Client: My target is a DUF3052 domain-containing protein from Pseudomonadota: MGHEESRLAGNTAATSGTAGYSGKPLASKLGLGRGQAAALLGVPDTIGDIHGFDGFASVALALPETSRRAFDYVHLFVTERAALEAVAVRLLGVLKPDGMLWISWPKKSSRVPTDVTEDVLREILLPTGLVDVKVCAVDEIWSGLKFVIRKELRGAL

My starting design is a 65-residue minibinder: SLEEIIEELKKMIKELGDMMIYALKKYRESEKGSEEAEKYAEMFIKLFFMQNKVEKILEEVEKLQ

Predicted complex (target, then binder):
């Protein structure tokens, strides 16, 4: 129980920069919660607030081929619109009716090459019955846009 | 057999998914804001509802195993 028993020591870390920088922990901004089934798709290893979140009931790093309505939280990182287009129907299919889909793409300031913008995400996903409900920065490189299944469609699921 | 019905339902779910992919492809090829684009988006939603109904039927049939 060596490092696991140091949980109180971790709670004493300085927090002044966090309050001034983001205002909230990333896990809170993303709506991560205890008991969620999560799919983490291309999430960079450097984003410890996602990979280190210990409340998930399960974590998949790839979508299972036959999953239906399996996930509370799906987070896809993309740099190419074609990659999102190729998986859009599958992403809709694996999401629980009350689940959330986060799509992350590079900020302009990151200088990471991309043809993905916030508007591109809407163009690809809104016709599928998903609707965007929240935007946030994930880190200095990545933005995130939260999609949910439109409320009127959930009742039929 | 029950197994045969289950396999047919799974095939239907896959085929409806393929039709949804096709509808989105046609939506993307259509002029933005056009009546054609609107029809393909509507078609996608109808197929989504149909696929969900078949999925629920599959769940009920699987309970008989």
């Amino acid at each position: 129980m060596g490092h696991e028993e140091s949980r109180l020591a971790g709670n004493t870390a300085a927090t002044s920069g966090t309050a001034g920088y983001s205002g909230k922990p990333l896990a809170s901004k993303l709506g991560l919660g205890r008991g969620q089934a999560a799919a983490l798709l291309g999430v960079p290893d450097t984003i410890g607030d996602i990979h280190g979140f210990d409340g998930f009931a399960s974590v998949a790093l790839a979508l299972p081929e036959t999953s239906r309505r399996a996930f509370d939280y799906v987070h896809l990182f993309v740099t190419e619109r074609a990659a999102l287009e190729a998986v859009a129907v599958r992403l809709l299919g694996v999401l629980k009716p009350d689940g959330m889909l986060w799509i992350s793409w590079p900020k302009k300031s990151s200088r990471v090459p991309t043809d993905v913008t916030e508007d591109v995400l809407r163009e690809i996903l809104l016709p599928t019955g998903l609707v965007d409900v929240k935007v946030c920065a994930v880190d200095e490189i990545w933005s995130g846009l939260k999609f949910v299944i439109r409320k009127e469609l959930r009742g039929a699921l | 057999s029950l197994e045969e019905i289950i396999e047919e339902l799974k095939k239907m779910i896959k085929e409806l998914g393929d039709m949804m992919i096709y509808a989105l492809k046609k939506y993307r090829e259509s002029e933005k804001g056009s009546e054609e684009a609107e029809k393909y988006a509507e078609m996608f939603i109808k197929l989504f509802f149909m696929q969900n109904k078949v999925e629920k039927i599959l769940e009920e049939v699987e309970k008989l195993q």

What does the site look like?

Consultant: Two binder helices cover a largely nonpolar target patch around Val89, Leu92, Pro127, Thr128, Leu153 and Leu157, bordered by Arg68, Arg69, Glu85 and Glu123. Every residue we discuss numbered above 65 is the target's; the rest are the binder's. All structures and binding effects here are computed, and would need confirming by experiment.

Client: Take tyrosine 27 to tryptophan with arginine 28 to asparagine. Tyr27 rests on target Pro127, and Arg28 on Glu85. Is that an upgrade?

Consultant: No, a large predicted downgrade. The variant has no reliable docked position, so contacts cannot tell us which replacement is responsible.

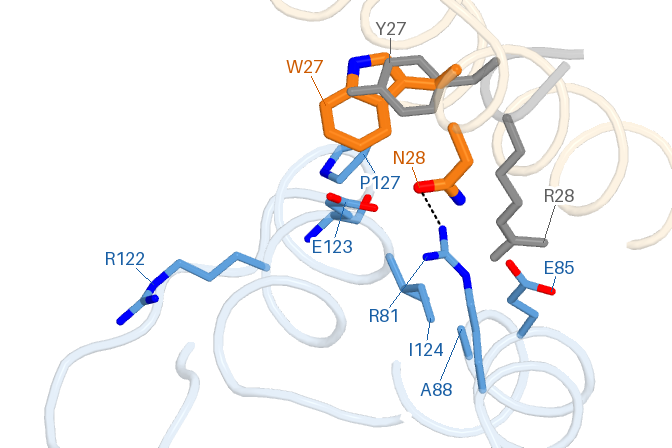
Tyrosine 27 to tryptophan and arginine 28 to asparagine, with old side chains gray, new ones orange, and target residues, including Glu85 and Pro127, blue. These views use one predicted model apiece and draw its polar contacts as dashes; the text counts only contacts that most of the models share.

Client: Ile45 touches target Leu153. Does isoleucine 45 to phenylalanine improve the fit?

Consultant: No, predicted binding is about unchanged. The ring also reaches Thr128 and Gly129, but losses elsewhere, including Phe44 against Val89, may cancel the gain. Ile45 stays.

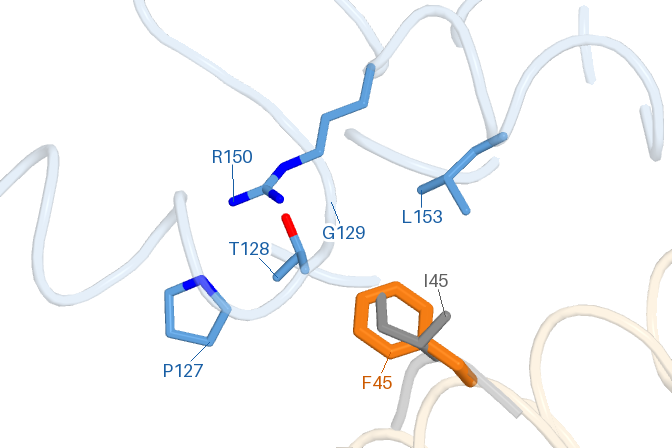
Isoleucine 45 to phenylalanine, beside target Thr128, Gly129 and Leu153.

Client: Consider leucine 24 to valine, lysine 32 to arginine, alanine 41 to leucine and lysine 56 to glutamine. Leu24 meets target Pro127 and Thr128, Lys32 pairs with Glu123, Ala41 grazes Pro127, and Lys56 hydrogen-bonds to the Ala156 and Leu157 backbone. Suppose I claim this binds better?

Consultant: I disagree; it is predicted to bind far worse. No dependable binding arrangement emerges, leaving the cause unclear.

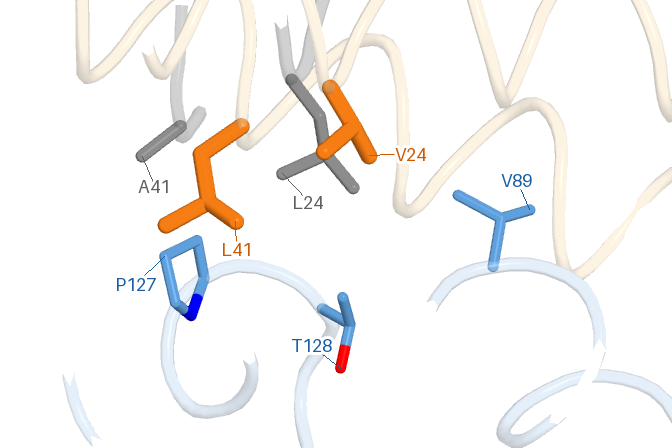
Leucine 24 to valine and alanine 41 to leucine, near target Pro127 and Thr128.

Client: Phe49 lies against target Leu153 and Ala156. Is phenylalanine 49 to proline an upgrade?

Consultant: No, a computed downgrade. Pro49 keeps only Ala156, and proline, lacking a backbone amide hydrogen, probably disturbs the second helix.

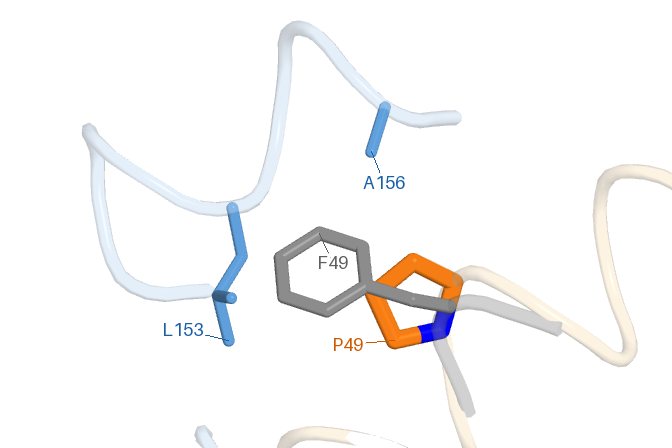
Phenylalanine 49 to proline, beside target Leu153 and Ala156.

Client: Does phenylalanine 49 to leucine suit those same neighbours better?

Consultant: Yes, predicted binding improves, and Leu49 enters the working design. It touches only Leu153, so contacts don't explain the gain; perhaps a smaller, helix-friendly side chain is easier to accommodate.

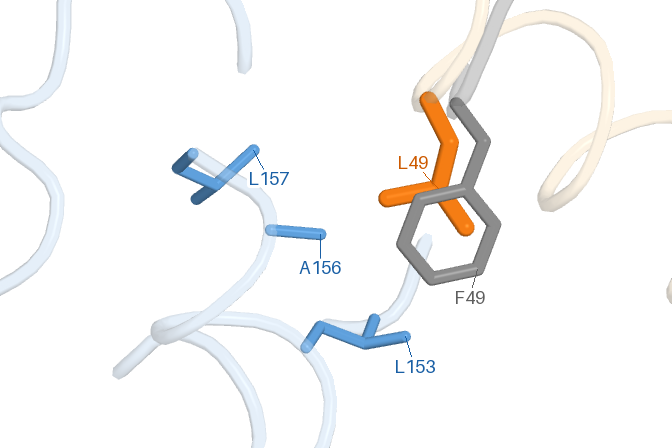
Phenylalanine 49 to leucine, near target Leu153, Ala156 and Leu157.

Client: Lys32 forms a salt bridge with target Glu123, and Ile45 meets Leu153. I claim lysine 32 to histidine with isoleucine 45 to phenylalanine binds better. Do you agree?

Consultant: I disagree; modelled binding is far worse. His32 loses the bridge, Phe45 adds Thr128 and Gly129, and Leu49 leaves Leu153. Since Phe45 alone is neutral in the starting design, His32 is the likelier cause.

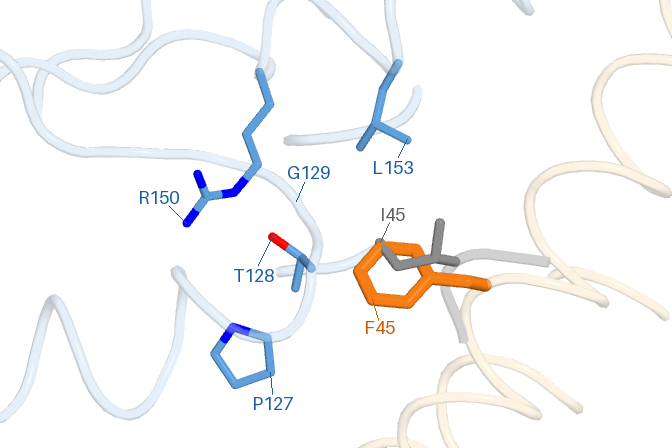
Isoleucine 45 to phenylalanine, near target Thr128, Gly129 and Leu153.

Client: Is asparagine 52 to aspartate with glutamate 55 to phenylalanine an upgrade? Asn52 hydrogen-bonds to the target's Ala156 backbone and touches Leu157; Glu55 skims Arg68 and Arg69.

Consultant: Yes, a predicted upgrade, and both are kept. Asp52 trades its hydrogen bond for salt bridges with Arg68 and Arg69, Phe55 leans on Arg68, and binder Glu59 pairs with Arg68 too. These arginines plausibly welcome both an opposite charge and a flat ring.

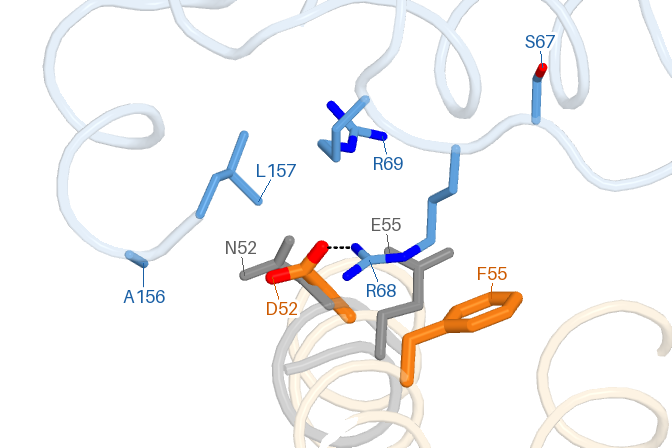
Asparagine 52 to aspartate and glutamate 55 to phenylalanine, by target Arg68 and Arg69.

Client: Now glycine 17 to glutamate, isoleucine 21 to asparagine, arginine 28 to leucine and glutamine 51 to alanine. Gly17 and Gln51 lack stable target contacts, Ile21 brushes Val89, and Arg28 meets Glu85. Does complementarity improve?

Consultant: Yes, computed binding improves, and all four carry forward. Glu17 pairs with Arg68, which Asp52 and Glu59 release, and joins Asn21 against Val89. Leu28 spans Glu85, Glu123 and Ile124, while Ala51 grazes Arg68. Fuller engagement of the first helix may help, though no replacement can be credited alone.

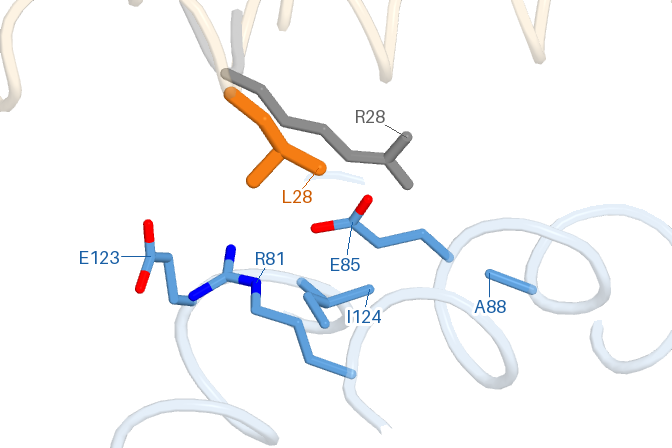
Arginine 28 to leucine, among target Glu85, Glu123 and Ile124.

Client: Ala41 just reaches target Pro127, and Phe48 sits against Leu92 and Leu157. My claim is that alanine 41 to glutamine with phenylalanine 48 to leucine binds better. Agreed?

Consultant: Agreed, it is predicted to bind better, and both join the working design. Gln41 hydrogen-bonds to the Pro127 backbone, while Leu48 retains the ring's partners. Salt bridges also form from Glu17 to Arg90 and from Asp52 to Arg68, suggesting a better seated binder.

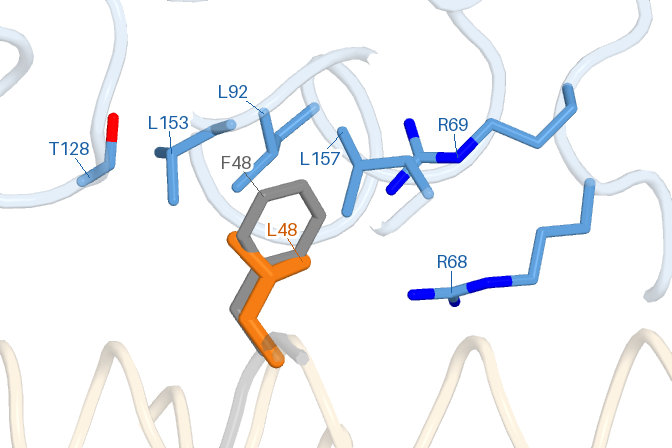
Phenylalanine 48 to leucine, near target Leu92 and Leu157.

Client: Glu17 bridges target Arg68 and Arg90; Asp52 bridges Arg68 and Arg69. Is glutamate 17 to asparagine with aspartate 52 to proline an upgrade?

Consultant: No, a steep predicted downgrade. Asn17 merely brushes Val89, and Pro52 touches only Leu157. Losing the charge pairing probably hurts, and proline may also distort the helix.

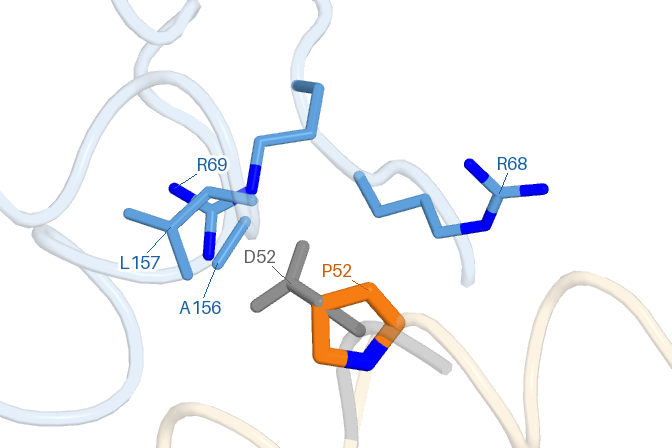
Aspartate 52 to proline, near target Arg68, Arg69 and Leu157.

Client: Met20 contacts target Val89, and Leu24 contacts Thr128. Does methionine 20 to leucine with leucine 24 to tyrosine improve the fit?

Consultant: No, expected binding worsens greatly. Tyr24 reaches Ala88, Val89 and Thr128 and hydrogen-bonds to the Ile124 backbone, but binder residues 17, 20 and 21 all lose Val89. The bulky ring may push its own helix away.

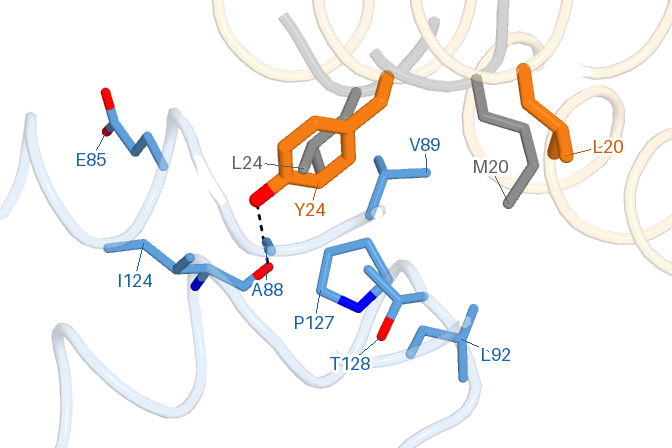
Methionine 20 to leucine and leucine 24 to tyrosine, around target Val89 and Thr128.

Client: Glu17 pairs with target Arg68 and Arg90, while Leu48 touches Leu92 and Leu157. Would you agree that glutamate 17 to tryptophan with leucine 48 to arginine binds better?

Consultant: I disagree; predicted binding is much worse. Trp17 covers Val89, Arg90 and Gly93 without salt bridges, and Arg48 keeps Leu92 but approaches Arg69. Lost attraction and added repulsion are the likely costs.

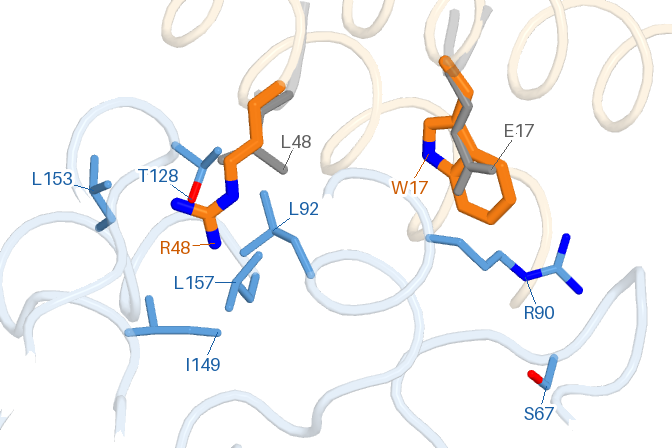
Glutamate 17 to tryptophan and leucine 48 to arginine, near target Arg90 and Leu92.

Client: Leu49 now only skims target Ala156 and Leu157. Is leucine 49 to methionine an upgrade?

Consultant: No, more of a sidegrade in the predictions. Met49 settles against Ala156, apparently too small a gain to matter. Leu49 stays.

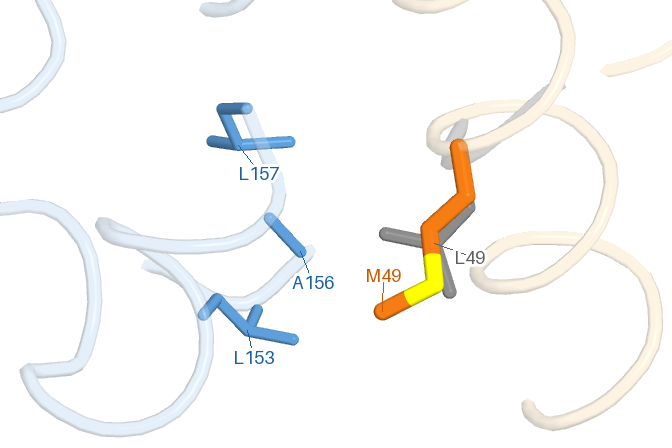
Leucine 49 to methionine, beside target Leu153, Ala156 and Leu157.

Client: Take glutamate 17 to tyrosine, glutamate 31 to lysine, glutamine 41 to phenylalanine and phenylalanine 55 to glutamate. Glu17 bridges target Arg68 and Arg90, loop residue Glu31 has no lasting contact, Gln41 bonds to Pro127, and Phe55 covers Arg68 and Arg69. Does complementarity improve?

Consultant: No, modelled binding worsens. Tyr17 touches Val89 and Gly93, Lys31 remains free, and Phe41 meets Pro127 without a hydrogen bond. Glu55 pairs with Arg68, but probably cannot repay the lost polar contacts.

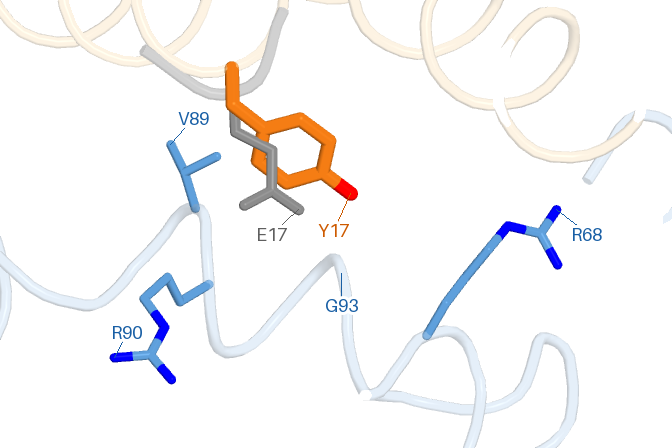
Glutamate 17 to tyrosine, near target Arg68, Val89, Arg90 and Gly93.

Client: Leu28 lies across target Glu85, Glu123 and Ile124. I claim leucine 28 to tryptophan binds better. Agree or disagree?

Consultant: Disagree; it is predicted to be about equal. Trp28 gives up Glu123 and hydrogen-bonds to the Ile124 backbone, seemingly an even trade. Leu28 stays.

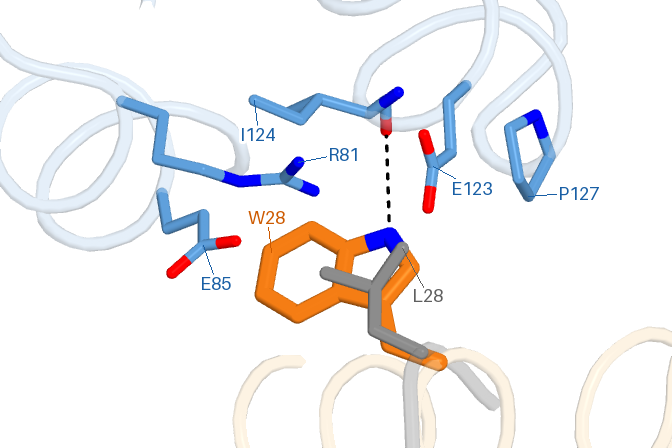
Leucine 28 to tryptophan, among target Glu85, Glu123 and Ile124.

Client: With Leu28 on those same partners and Leu24 on target Thr128, is leucine 24 to valine with leucine 28 to phenylalanine an upgrade?

Consultant: No, a computed downgrade. Val24 scarcely reaches Thr128, and Phe28 retains only Ile124. Looser packing is the probable reason.

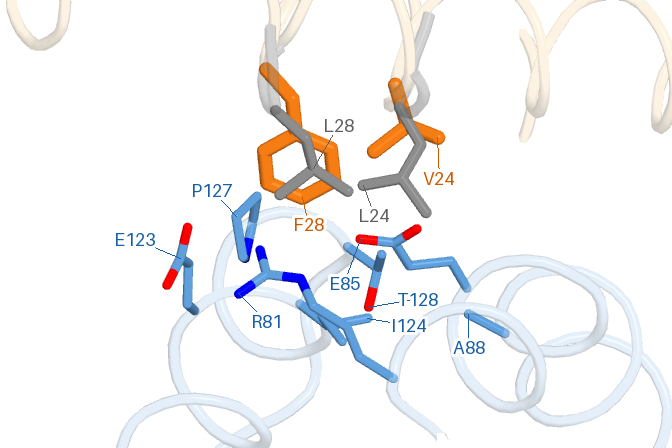
Leucine 24 to valine and leucine 28 to phenylalanine, near target Ile124 and Thr128.

Client: Asn21 meets target Val89, and Phe55 covers Arg68 and Arg69. Does asparagine 21 to threonine with phenylalanine 55 to lysine improve the fit?

Consultant: No, predicted binding is essentially unchanged, so neither is kept. Thr21 only grazes Val89, Lys55 nears the like-charged Arg69, and Glu17 loses its salt bridges. New contacts may compensate, including Lys55 against Ser67 and its hydrogen bond to the Gly93 backbone.

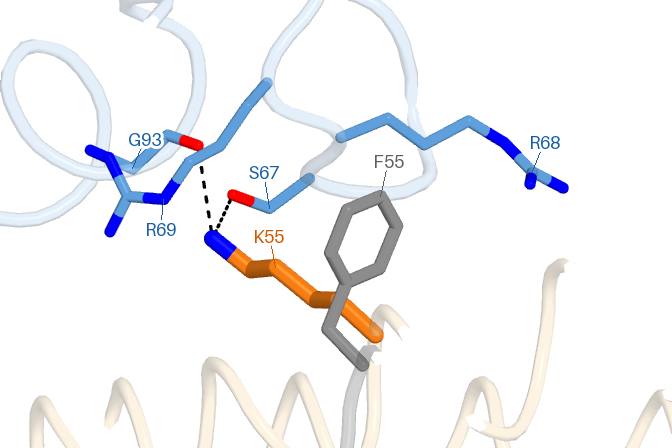
Phenylalanine 55 to lysine, near target Ser67, Arg68, Arg69 and Gly93.

Client: Phe44 nestles against target Val89, Leu92 and Thr128, and Leu48 against Leu92 and Leu157. Suppose I claim phenylalanine 44 to tyrosine with leucine 48 to lysine binds better?

Consultant: I disagree; computed binding is far worse. Tyr44 hydrogen-bonds to the Thr128 backbone but leaves Val89 and Leu92. Lys48 touches Leu92 and Leu153, with its charge near Arg69. This greasy centre probably tolerates polar groups poorly.

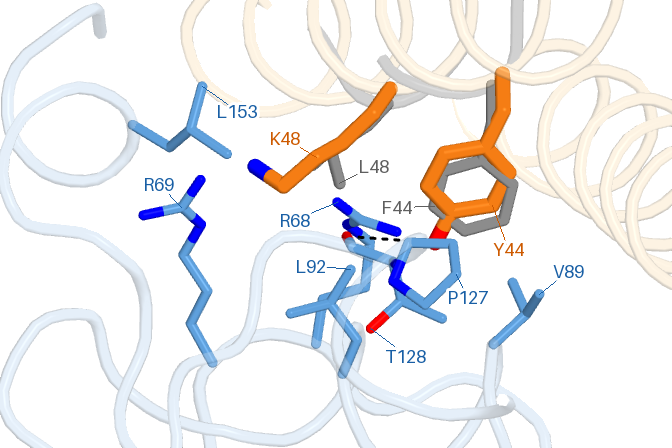
Phenylalanine 44 to tyrosine and leucine 48 to lysine, near target Arg69, Leu92 and Thr128.

Client: Gln41 hydrogen-bonds to the target's Pro127 backbone, and Ala51 brushes Arg68. Is glutamine 41 to aspartate with alanine 51 to glutamate an upgrade?

Consultant: No, a predicted downgrade. Asp41 still touches Pro127 but cannot donate that hydrogen bond. Glu51 pairs with Arg68, while Glu17 loses Arg90 and Asp52 loses Arg69, so the added acids may disrupt more than they contribute.

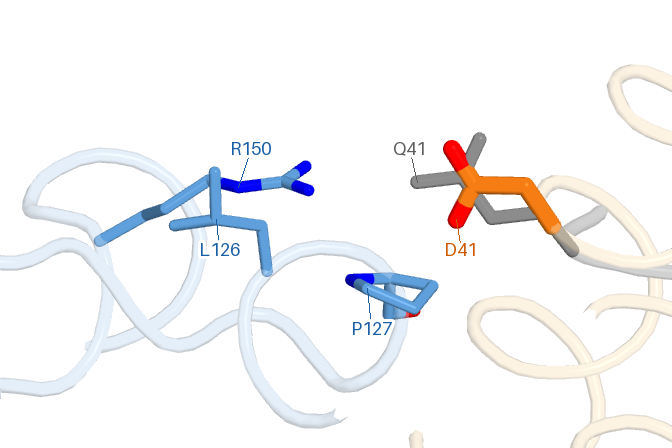
Glutamine 41 to aspartate, near target Leu126, Pro127 and Arg150.

Client: Which design comes out best overall?

Consultant: The working design carrying Glu17, Asn21, Leu28, Gln41, Leu48, Leu49, Ala51, Asp52 and Phe55. Its interface is confidently modelled, and it is predicted to bind far better than the start: SLEEIIEELKKMIKELEDMMNYALKKYLESEKGSEEAEKYQEMFIKLLLMADKVFKILEEVEKLQ

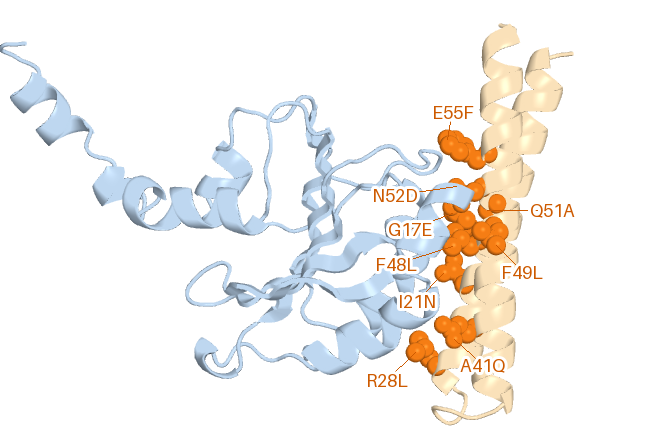
The final complex, with the target pale blue, the binder pale orange, and side chains that differ from the start as orange spheres.

Client: So what does this target want from a binder?

Consultant: The predictions favor a nonpolar centre, with binder Met20, Leu24, Phe44 and Leu48 covering target Val89, Leu92, Thr128 and Leu157. Around it, they favor acids at 17 and 52 facing the patch of Arg68, Arg69 and Arg90, and a hydrogen-bond donor at 41 for the Pro127 backbone. Leucine or tryptophan serves at 28, and leucine or methionine at 49. Phe55 suits the arginines but appears replaceable.

They argue against proline in the second helix, positive charge at 48, resizing Leu24, and gaining a new contact at the expense of packing around Val89. Most of these preferences come from combined replacements, so each position's share remains an inference.